# Reshaping a minibinder against chemical-damaging agent resistance protein C

The surface this binder covers on chemical-damaging agent resistance protein C is made largely of loops and short helical stretches, with aromatic and aliphatic side chains set among acidic ones. The 87-residue binder lays its second helix across it.

Target sequence: MSINLSKGERINLSKEAPSLKNAGIGLGWDINVTDTGSAFDLDASIFMLGANGKIPNEKYFVFYNNSQSPDGSVKHEGDSRTGEGIGDDETIQVDLSKVDASVQEIVFVVTIHEAEQRKQNFGQVRNSFIRIYDNTTEKQIAKYELDEDASAETAIEFGKLYRKDGEWRFQAVGAGYKSGLQSFVDQYAA

Starting binder: QLLGGPSPEEVEEKYRKTVEKLSNSTDPEATRLLLRYRVLMYDMDKEYRYQKEAGAKVVSDEYKELLEQAKEVNRQLEEVYRELAAQ

Co-folded model of the target and the binder:
């Protein structure tokens, strides 16, 4: 049974999906063709953070040019879509059993490449979502649909996985930012 | 391959050893610089490919600016490596 999450809502995965080991994270969006003057280039970034809210070293920034985390837990499966139709535009695998003990949060961010130069922002992007599913069964556990007008923002933290009392939880976040990828990287660098 | 500068792949190969020497470091400055380098390479790769698809024959000024920044970051990485190795 899938849970529809509101912004800020959290679920305990040990309760809602007690057999979950290999999680799938699906990220999706639609681009309104009539609003675009240039092609949109959206990319998902994953930041694996320690207790201090920072990445332990640069390899814990998972991106298309570093598609697997050092502990083997997080795999960025690439982007083969342009934001058209229904379904995930990007997928990430997270093997919760392999996540290094020092990692307390896994944050999923989507940024628009060269948004300022192209005069693009998330106000021009529709039907954005993050969902978590069991990668083995393909059953959806929870979904957060971002229905906010983000006409000033060029990056969004869609959601995160985090530990509390030894148990993994998922949170719908939906926090928008006016900055790009480098600013997120700067925020999470040690 | 565009003229007037190295491809992103050639830049990656040039700095591969510098990056590898620090890739497992927990030093905050090394981490910051390596992350900056990763974002620069992303920007360079996209700029290079966009220009090729648009029919350019020579690297853009934007690409050259990114390349100079990548060179500077790698110079700073070497300095950090020497400082850490001296401890």
């Amino acid at each position: 049974m899938s849970i529809n999450l509101s912004k800020g809502e959290r679920i305990n995965l040990s309760k809602e999906a007690p057999s979950l080991k290999n999680a799938g994270i699906g990220l999706g969006w639609d681009i309104n063709v009539t609003d675009t003057g240039s092609a949109f280039d959206l990319d998902a970034s994953i930041f694996m953070l320690g207790a201090n809210g920072k990445i332990p070293n640069e390899k814990y920034f998972v991106f298309y040019n570093n598609s697997q985390s050092p502990d083997g837990s997080v795999k960025h499966e690439g982007d083969s879509r342009t934001g058209e139709g229904i379904g995930d535009d990007e997928t990430i695998q997270v093997d919760l059993s392999k996540v290094d003990a020092s990692v307390q949060e896994i944050v999923f961010v989507v940024t628009i490449h060269e948004a300022e130069q192209r005069k693009q922002n998330f106000g021009q992007v529709r039907n954005s979502f993050i969902r978590i599913y069991d990668n083995t069964t393909e059953k959806q556990i929870a979904k957060y649909e971002l229905d906010e007008d983000a006409s000033a923002e060029t990056a969004i933290e869609f959601g995160k996985l985090y530990r509390k009392d030894g148990e993994w939880r998922f949170q719908a976040v939906g926090a928008g930012y006016k900055s790009g990828l480098q600013s997120f990287v700067d925020q999470y660098a040690a | 391959q565009l003229l007037g500068g190295p491809s992103p792949e050639e830049v990656e190969e040039k700095y591969r050893k510098t990056v590898e020497k620090l890739s497992n470091s927990t030093d905050p400055e090394a981490t910051r610089l390596l992350l900056r380098y990763r974002v620069l390479m992303y920007d360079m790769d996209k700029e290079y490919r966009y220009q090729k698809e648009a029919g350019a024959k020579v690297v853009s000024d934007e690409y050259k600016e990114l390349l100079e920044q990548a060179k500077e970051v790698n110079r700073q990485l070497e300095e950090v490596y020497r400082e850490l190795a001296a401890q």

All structures and binding effects described here come from prediction, not from experiment. Each candidate makes one or two swaps in the baseline, the best binder so far.

## Leucine 35 to alanine

Leu35, on helix 2, rests against the target's Ile55, Glu58, Phe61, Val185 and Ala189. Given this swap, the candidate is expected to surpass the baseline in binding.

Ala35 only grazes that patch, but binder Thr31 now reaches target Ala189, and binder Val39 reaches target Phe61. The smaller side chain probably lets the helix settle more snugly. Ala35 carries forward.

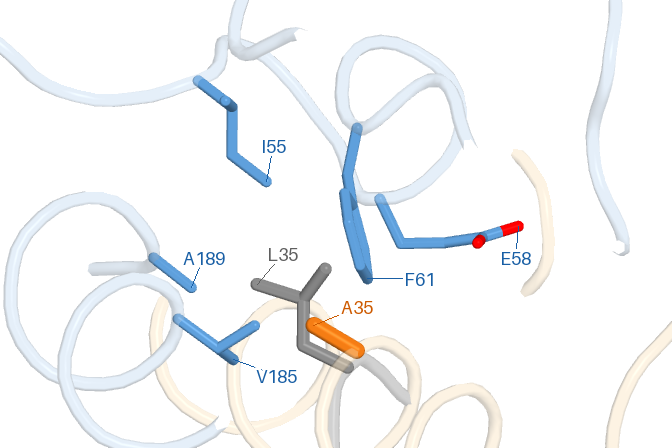
Leucine 35 (gray) to alanine (orange), with target Ile55, Glu58, Phe61, Val185 and Ala189 in blue. These views use one predicted model apiece and draw its polar contacts as dashes; the text goes by what most predictions agree on, which may be fewer bonds.

## Aspartate 45 to phenylalanine

Asp45, further along helix 2, hydrogen-bonds to target Tyr64. As far as predicted binding goes, the swap is about neutral.

Phe45 leans against the same tyrosine, while binder Arg38 loses its hydrogen bonds to target Asn65. Gains in packing may offset the polar losses. The baseline stands.

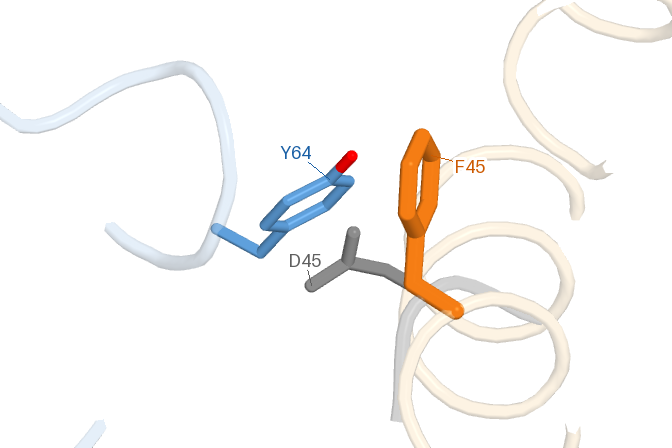
Aspartate 45 to phenylalanine, beside target Tyr64.

## Alanine 35 to leucine, tyrosine 42 to leucine

Ala35 skims the patch around target Phe61. Tyr42, in mid-helix, hydrogen-bonds to target Asp43 and contacts target Phe63, Tyr64 and His113. The pair is worth a look because it impairs modelled binding.

Leu42 keeps only the two aromatic partners Phe63 and Tyr64, and binder Thr31 loses target Ile55 and Ala189. Restored bulk at position 35 plausibly undoes the closer fit, though either swap could contribute. Neither is kept.

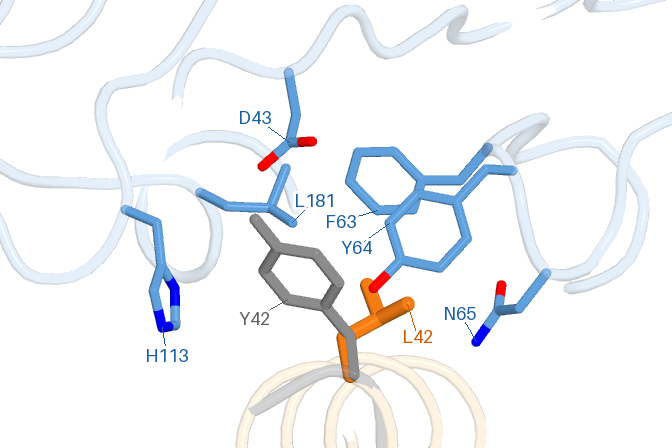
Tyrosine 42 to leucine, with target Asp43, Phe63, Tyr64 and His113.

## Aspartate 43 to asparagine

The binder's own Asp43, on helix 2, just brushes target His113. Introducing asparagine keeps predicted affinity about level.

Asn43 makes the same glancing contact, suggesting that the charge matters little here. Aspartate stays.

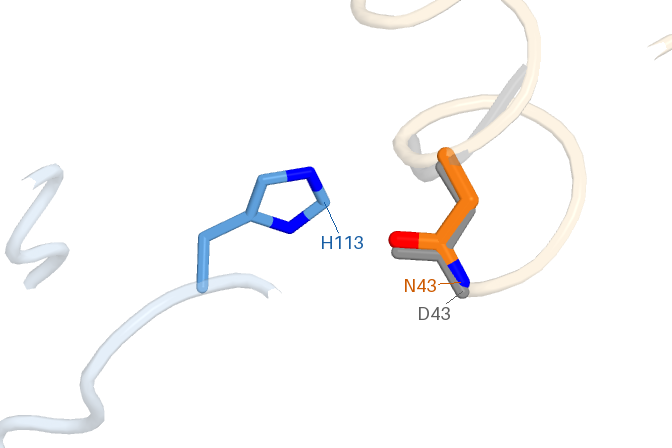
Aspartate 43 to asparagine, near target His113.

## Arginine 38 to tyrosine, aspartate 43 to leucine

Arg38, on helix 2, forms a salt bridge with target Glu58 and hydrogen-bonds to target Asn65 and the backbone of Glu58 and Phe61. Binder Asp43 lies at the fringe of target His113. With both swaps, binding is expected to fall short of the baseline's.

Tyr38 meets target Glu58 and Phe63 without any of those polar bonds, and Leu43 remains peripheral. A rigid ring may fit too poorly to repay the loss. The candidate is set aside.

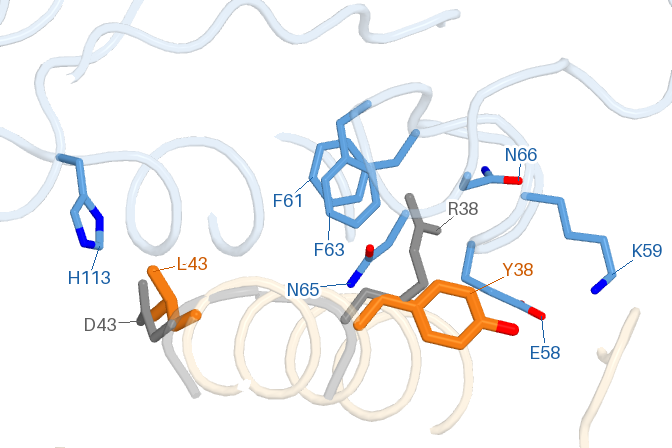
Arginine 38 to tyrosine and aspartate 43 to leucine, with target Glu58, Phe61, Phe63, Asn65 and His113.

## Serine 25 to asparagine, threonine 31 to phenylalanine

Ser25, in the loop before helix 2, grazes target Pro56 and Asn57. Thr31, early in that helix, nestles against target Ile55, Asn57 and Ala189. For predicted binding, the pair is strongly detrimental.

Asn25 finds no lasting partner. Phe31 adds contact with target Glu58, whose salt bridge to binder Arg38 disappears, so the large ring may be disturbing its neighbours. Both swaps are dropped.

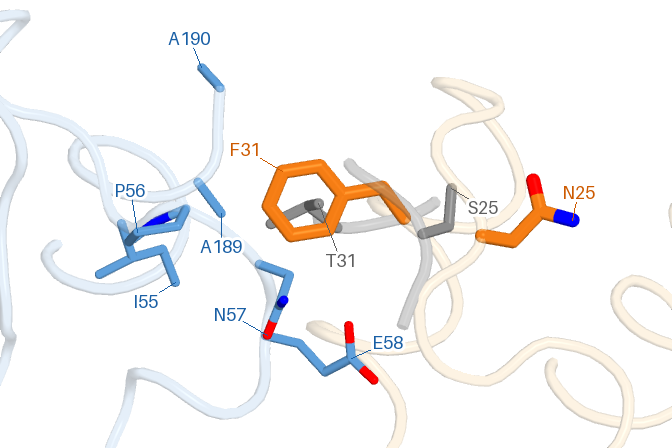
Threonine 31 to phenylalanine and serine 25 to asparagine, with target Ile55, Pro56, Asn57, Glu58 and Ala189.

## Arginine 38 to methionine, glutamate 62 to arginine

Arg38 holds its polar network around target Glu58, while Glu62, on helix 3, sits near the similarly charged target Glu114. This pair deserves attention because it improves computed binding.

Met38 gives up the network and lies against target Glu58, Phe61, Phe63 and Asn66. Arg62 forms a salt bridge with Glu114, and binder Arg36 gains one with target Asp186. Turning repulsion into attraction probably helps, and flexible methionine may suit the aromatic rings, but their shares cannot be separated. Both enter the baseline.

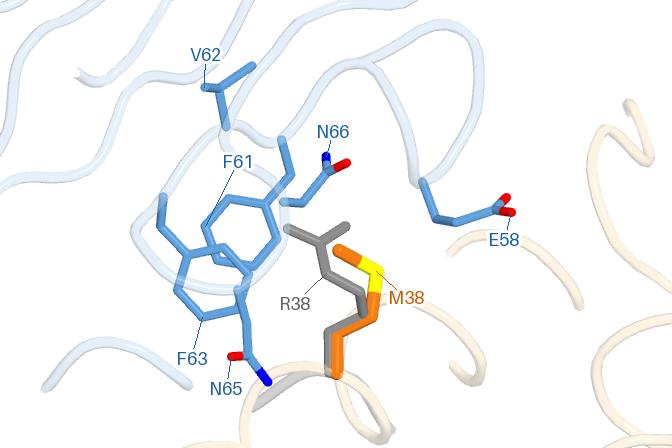
Arginine 38 to methionine, with target Glu58, Phe61, Phe63, Asn65 and Asn66.

## Leucine 34 to proline, methionine 38 to isoleucine

Leu34 touches target Glu58, and Met38, one turn along, spans target Glu58, Phe61, Phe63 and Asn66. Introducing these swaps lowers predicted affinity.

Both positions keep their partners, and Ile38 adds a backbone hydrogen bond with target Asn65, so the contacts offer little explanation. Proline lacks the amide hydrogen a helix relies on and may strain helix 2, as may beta-branched isoleucine. The baseline is unchanged.

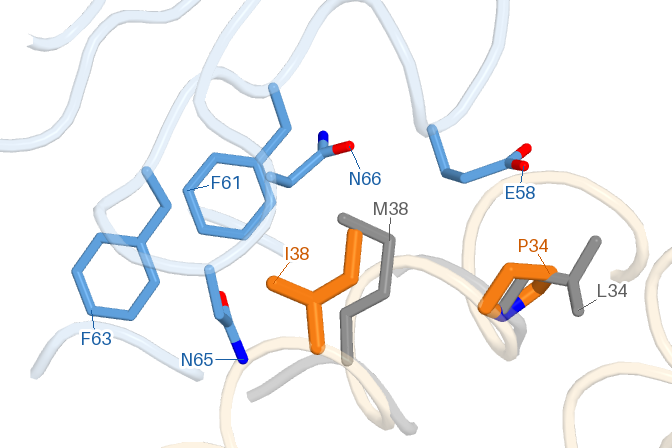
Methionine 38 to isoleucine and leucine 34 to proline, with target Glu58, Phe61, Phe63, Asn65 and Asn66.

## Asparagine 24 to glycine, tyrosine 42 to leucine

Loop residue Asn24 lightly touches target Asn57, Glu58 and Lys59. Tyr42 hydrogen-bonds to target Asp43 and lies against target Phe63, Tyr64 and Asn65. Given these swaps, the candidate is expected to bind better than the baseline.

Gly24 makes backbone hydrogen bonds to Asn57 and Glu58, perhaps because glycine lets the loop bend more freely. Leu42 retains Phe63 and Tyr64, while binder Lys46 gains packing with target Asp41 and Tyr64. Leu42 also appears in an earlier, weaker candidate, so it seems tolerated, but its own benefit is unproven. Both swaps carry forward.

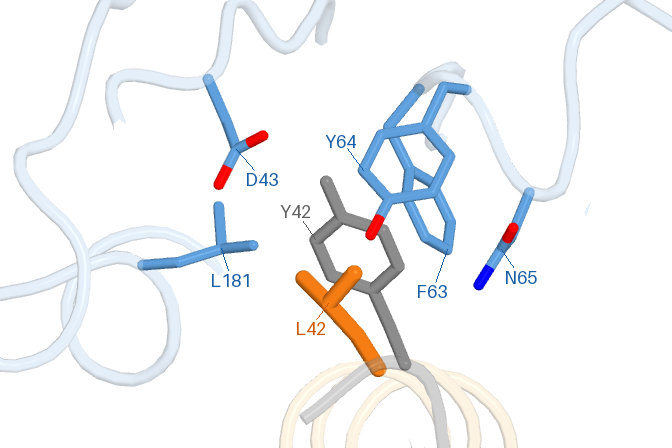
Tyrosine 42 to leucine, with target Asp43, Phe63, Tyr64 and Asn65.

## Threonine 26 to serine, arginine 62 to lysine

Thr26, in the loop, brushes target Pro56, and Arg62 pairs with target Glu114. In terms of modelled binding, the swaps are roughly neutral.

Ser26 stays marginal and Lys62 preserves the salt bridge, suggesting that either positive side chain serves. The baseline holds.

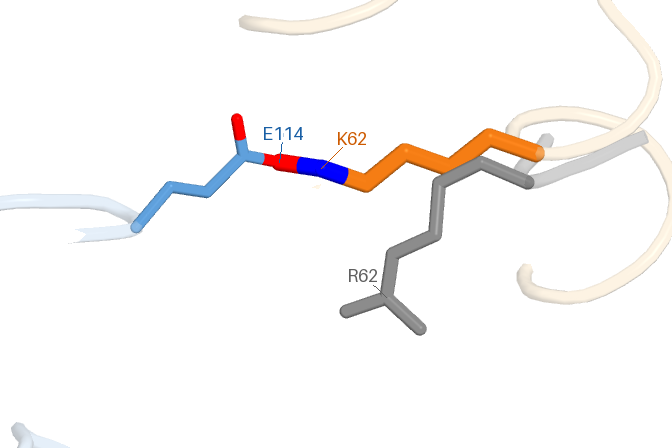
Arginine 62 to lysine, beside target Glu114.

## Proline 28 to tryptophan

Pro28, at the start of helix 2, scarcely reaches target Ala189 and Ala190. The swap is instructive because it hardly moves predicted binding.

Trp28 engages them no more closely, probably because this edge offers no pocket to fill. Proline remains.

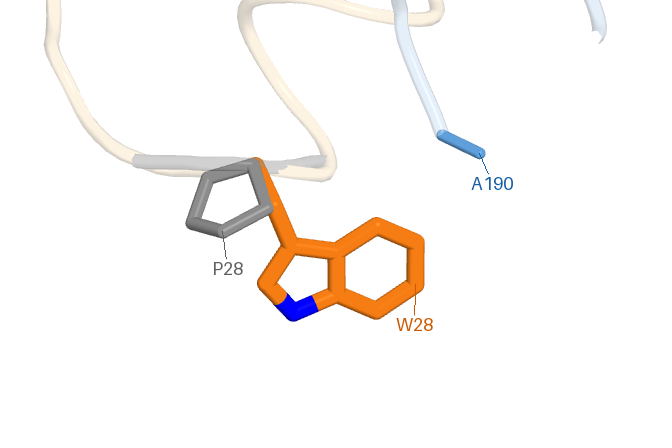
Proline 28 to tryptophan, near target Ala190.

## Alanine 35 to phenylalanine, tyrosine 50 to serine

Ala35 sits lightly over target Phe61 and Val185. Tyr50, late in helix 2, hydrogen-bonds to target Asp41 and rests against target His113 and Arg118. Introducing both swaps sharply lowers predicted affinity.

Phe35 contacts target Phe47, Ile55, Phe61, Val185 and Ala189, yet binder Gly24, Thr31 and Val39 all lose contacts, and Ser50 has no stable partner. The ring may wedge the helix outward while serine removes an anchor. Neither is adopted.

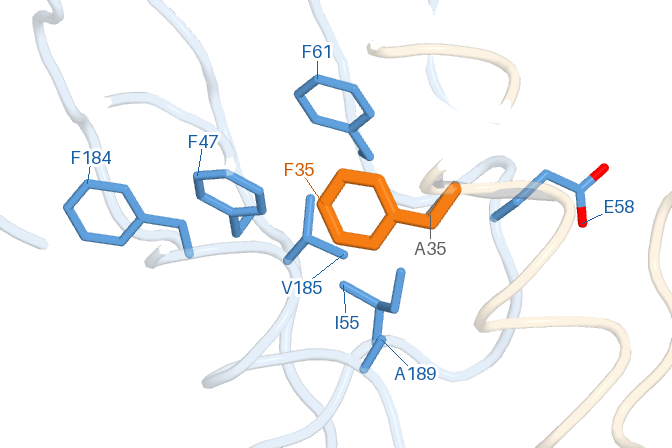
Alanine 35 to phenylalanine, with target Phe47, Ile55, Phe61, Val185 and Ala189.

## Methionine 38 to leucine

Met38 lies among target Glu58, Phe61, Phe63 and Asn66. With leucine there, the candidate is expected to roughly equal the baseline in binding.

Leu38 loses Asn66 but keeps the rest, so nonpolar contact with the two rings appears sufficient. Methionine stays.

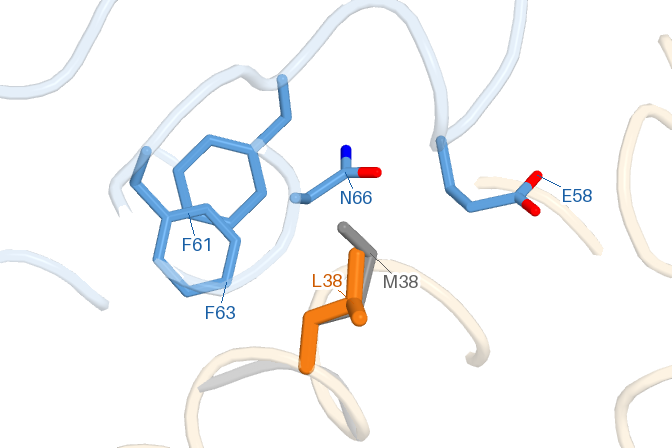
Methionine 38 to leucine, with target Glu58, Phe61, Phe63 and Asn66.

## Threonine 31 to phenylalanine, valine 39 to threonine

Thr31 meets target Ile55, Asn57 and Ala189, while Val39, in mid-helix, contacts target Phe61, Leu181 and Val185. As far as computed binding goes, the pair is highly detrimental.

Phe31 spreads onto target Pro56 and Glu58, and binder Gly24 loses its bond to Asn57. Thr39 hydrogen-bonds to target Gln182 but leaves Leu181. Both Phe31 candidates fare very poorly, which hints at crowding, though a hydroxyl among nonpolar groups may also cost. The baseline stands.

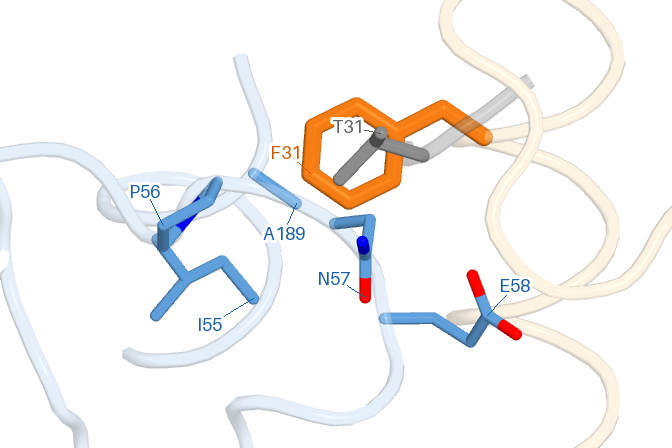
Threonine 31 to phenylalanine, with target Ile55, Pro56, Asn57, Glu58 and Ala189.

## Serine 25 to tyrosine, valine 39 to serine

Ser25 skims target Pro56, Asn57 and Glu58, and Val39 covers target Phe61, Leu181 and Val185. The pair merits a look because it greatly impairs predicted binding.

Tyr25 remains marginal. Ser39 trades all that packing for a hydrogen bond to target Gln182, and binder Tyr50 loses its bond to target Asp41 and its contact with target Arg118. Uncovering the hydrophobic patch is a likely cause, though it is not tested alone. Neither swap is kept.

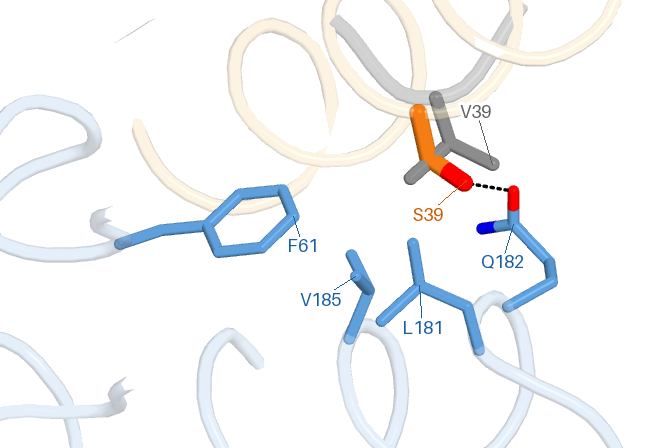
Valine 39 to serine, with target Phe61, Leu181, Gln182 and Val185.

## What the target wants from a binder

The best design combines asparagine 24 to glycine, leucine 35 to alanine, arginine 38 to methionine, tyrosine 42 to leucine and glutamate 62 to arginine. It is predicted to bind far better than the start, with a confidently modelled interface.

Final binder: QLLGGPSPEEVEEKYRKTVEKLSGSTDPEATRLLARYMVLMLDMDKEYRYQKEAGAKVVSDRYKELLEQAKEVNRQLEEVYRELAAQ

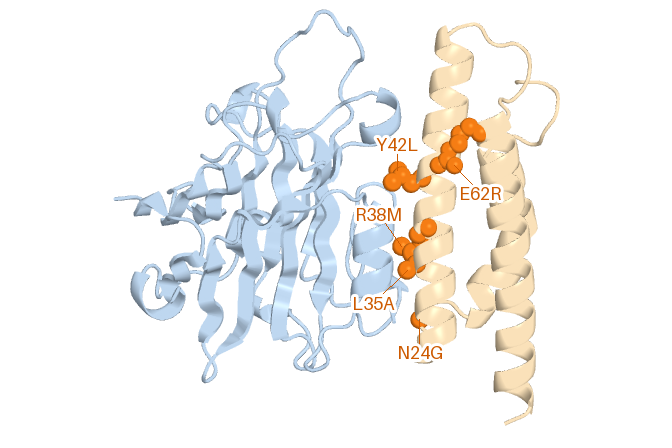
The final complex, with the target pale blue, the binder pale orange and the side chains that differ from the start as orange spheres.

The predictions favor a close-fitting, largely nonpolar face on helix 2: compact threonine at 31, small alanine at 35, and valine at 39 against target Phe61, Leu181 and Val185. Methionine or leucine at 38 suits target Phe61 and Phe63, and leucine at 42 suffices against target Phe63 and Tyr64.

Around this core they favor polar anchors. Binder Gly24 bonds to target Asn57 and Glu58, binder Lys46 pairs with target Asp41 and Asp43, and binder Tyr50 reaches target Asp41, His113 and Arg118. Arginine or lysine at 62 complements target Glu114.

The single swaps at binder positions 28, 43 and 45 make little predicted difference. Judging mostly from paired swaps, the things to avoid are bulk at 31 or 35, proline at 34, tyrosine at 38, polar side chains at 39 and loss of the ring at 50.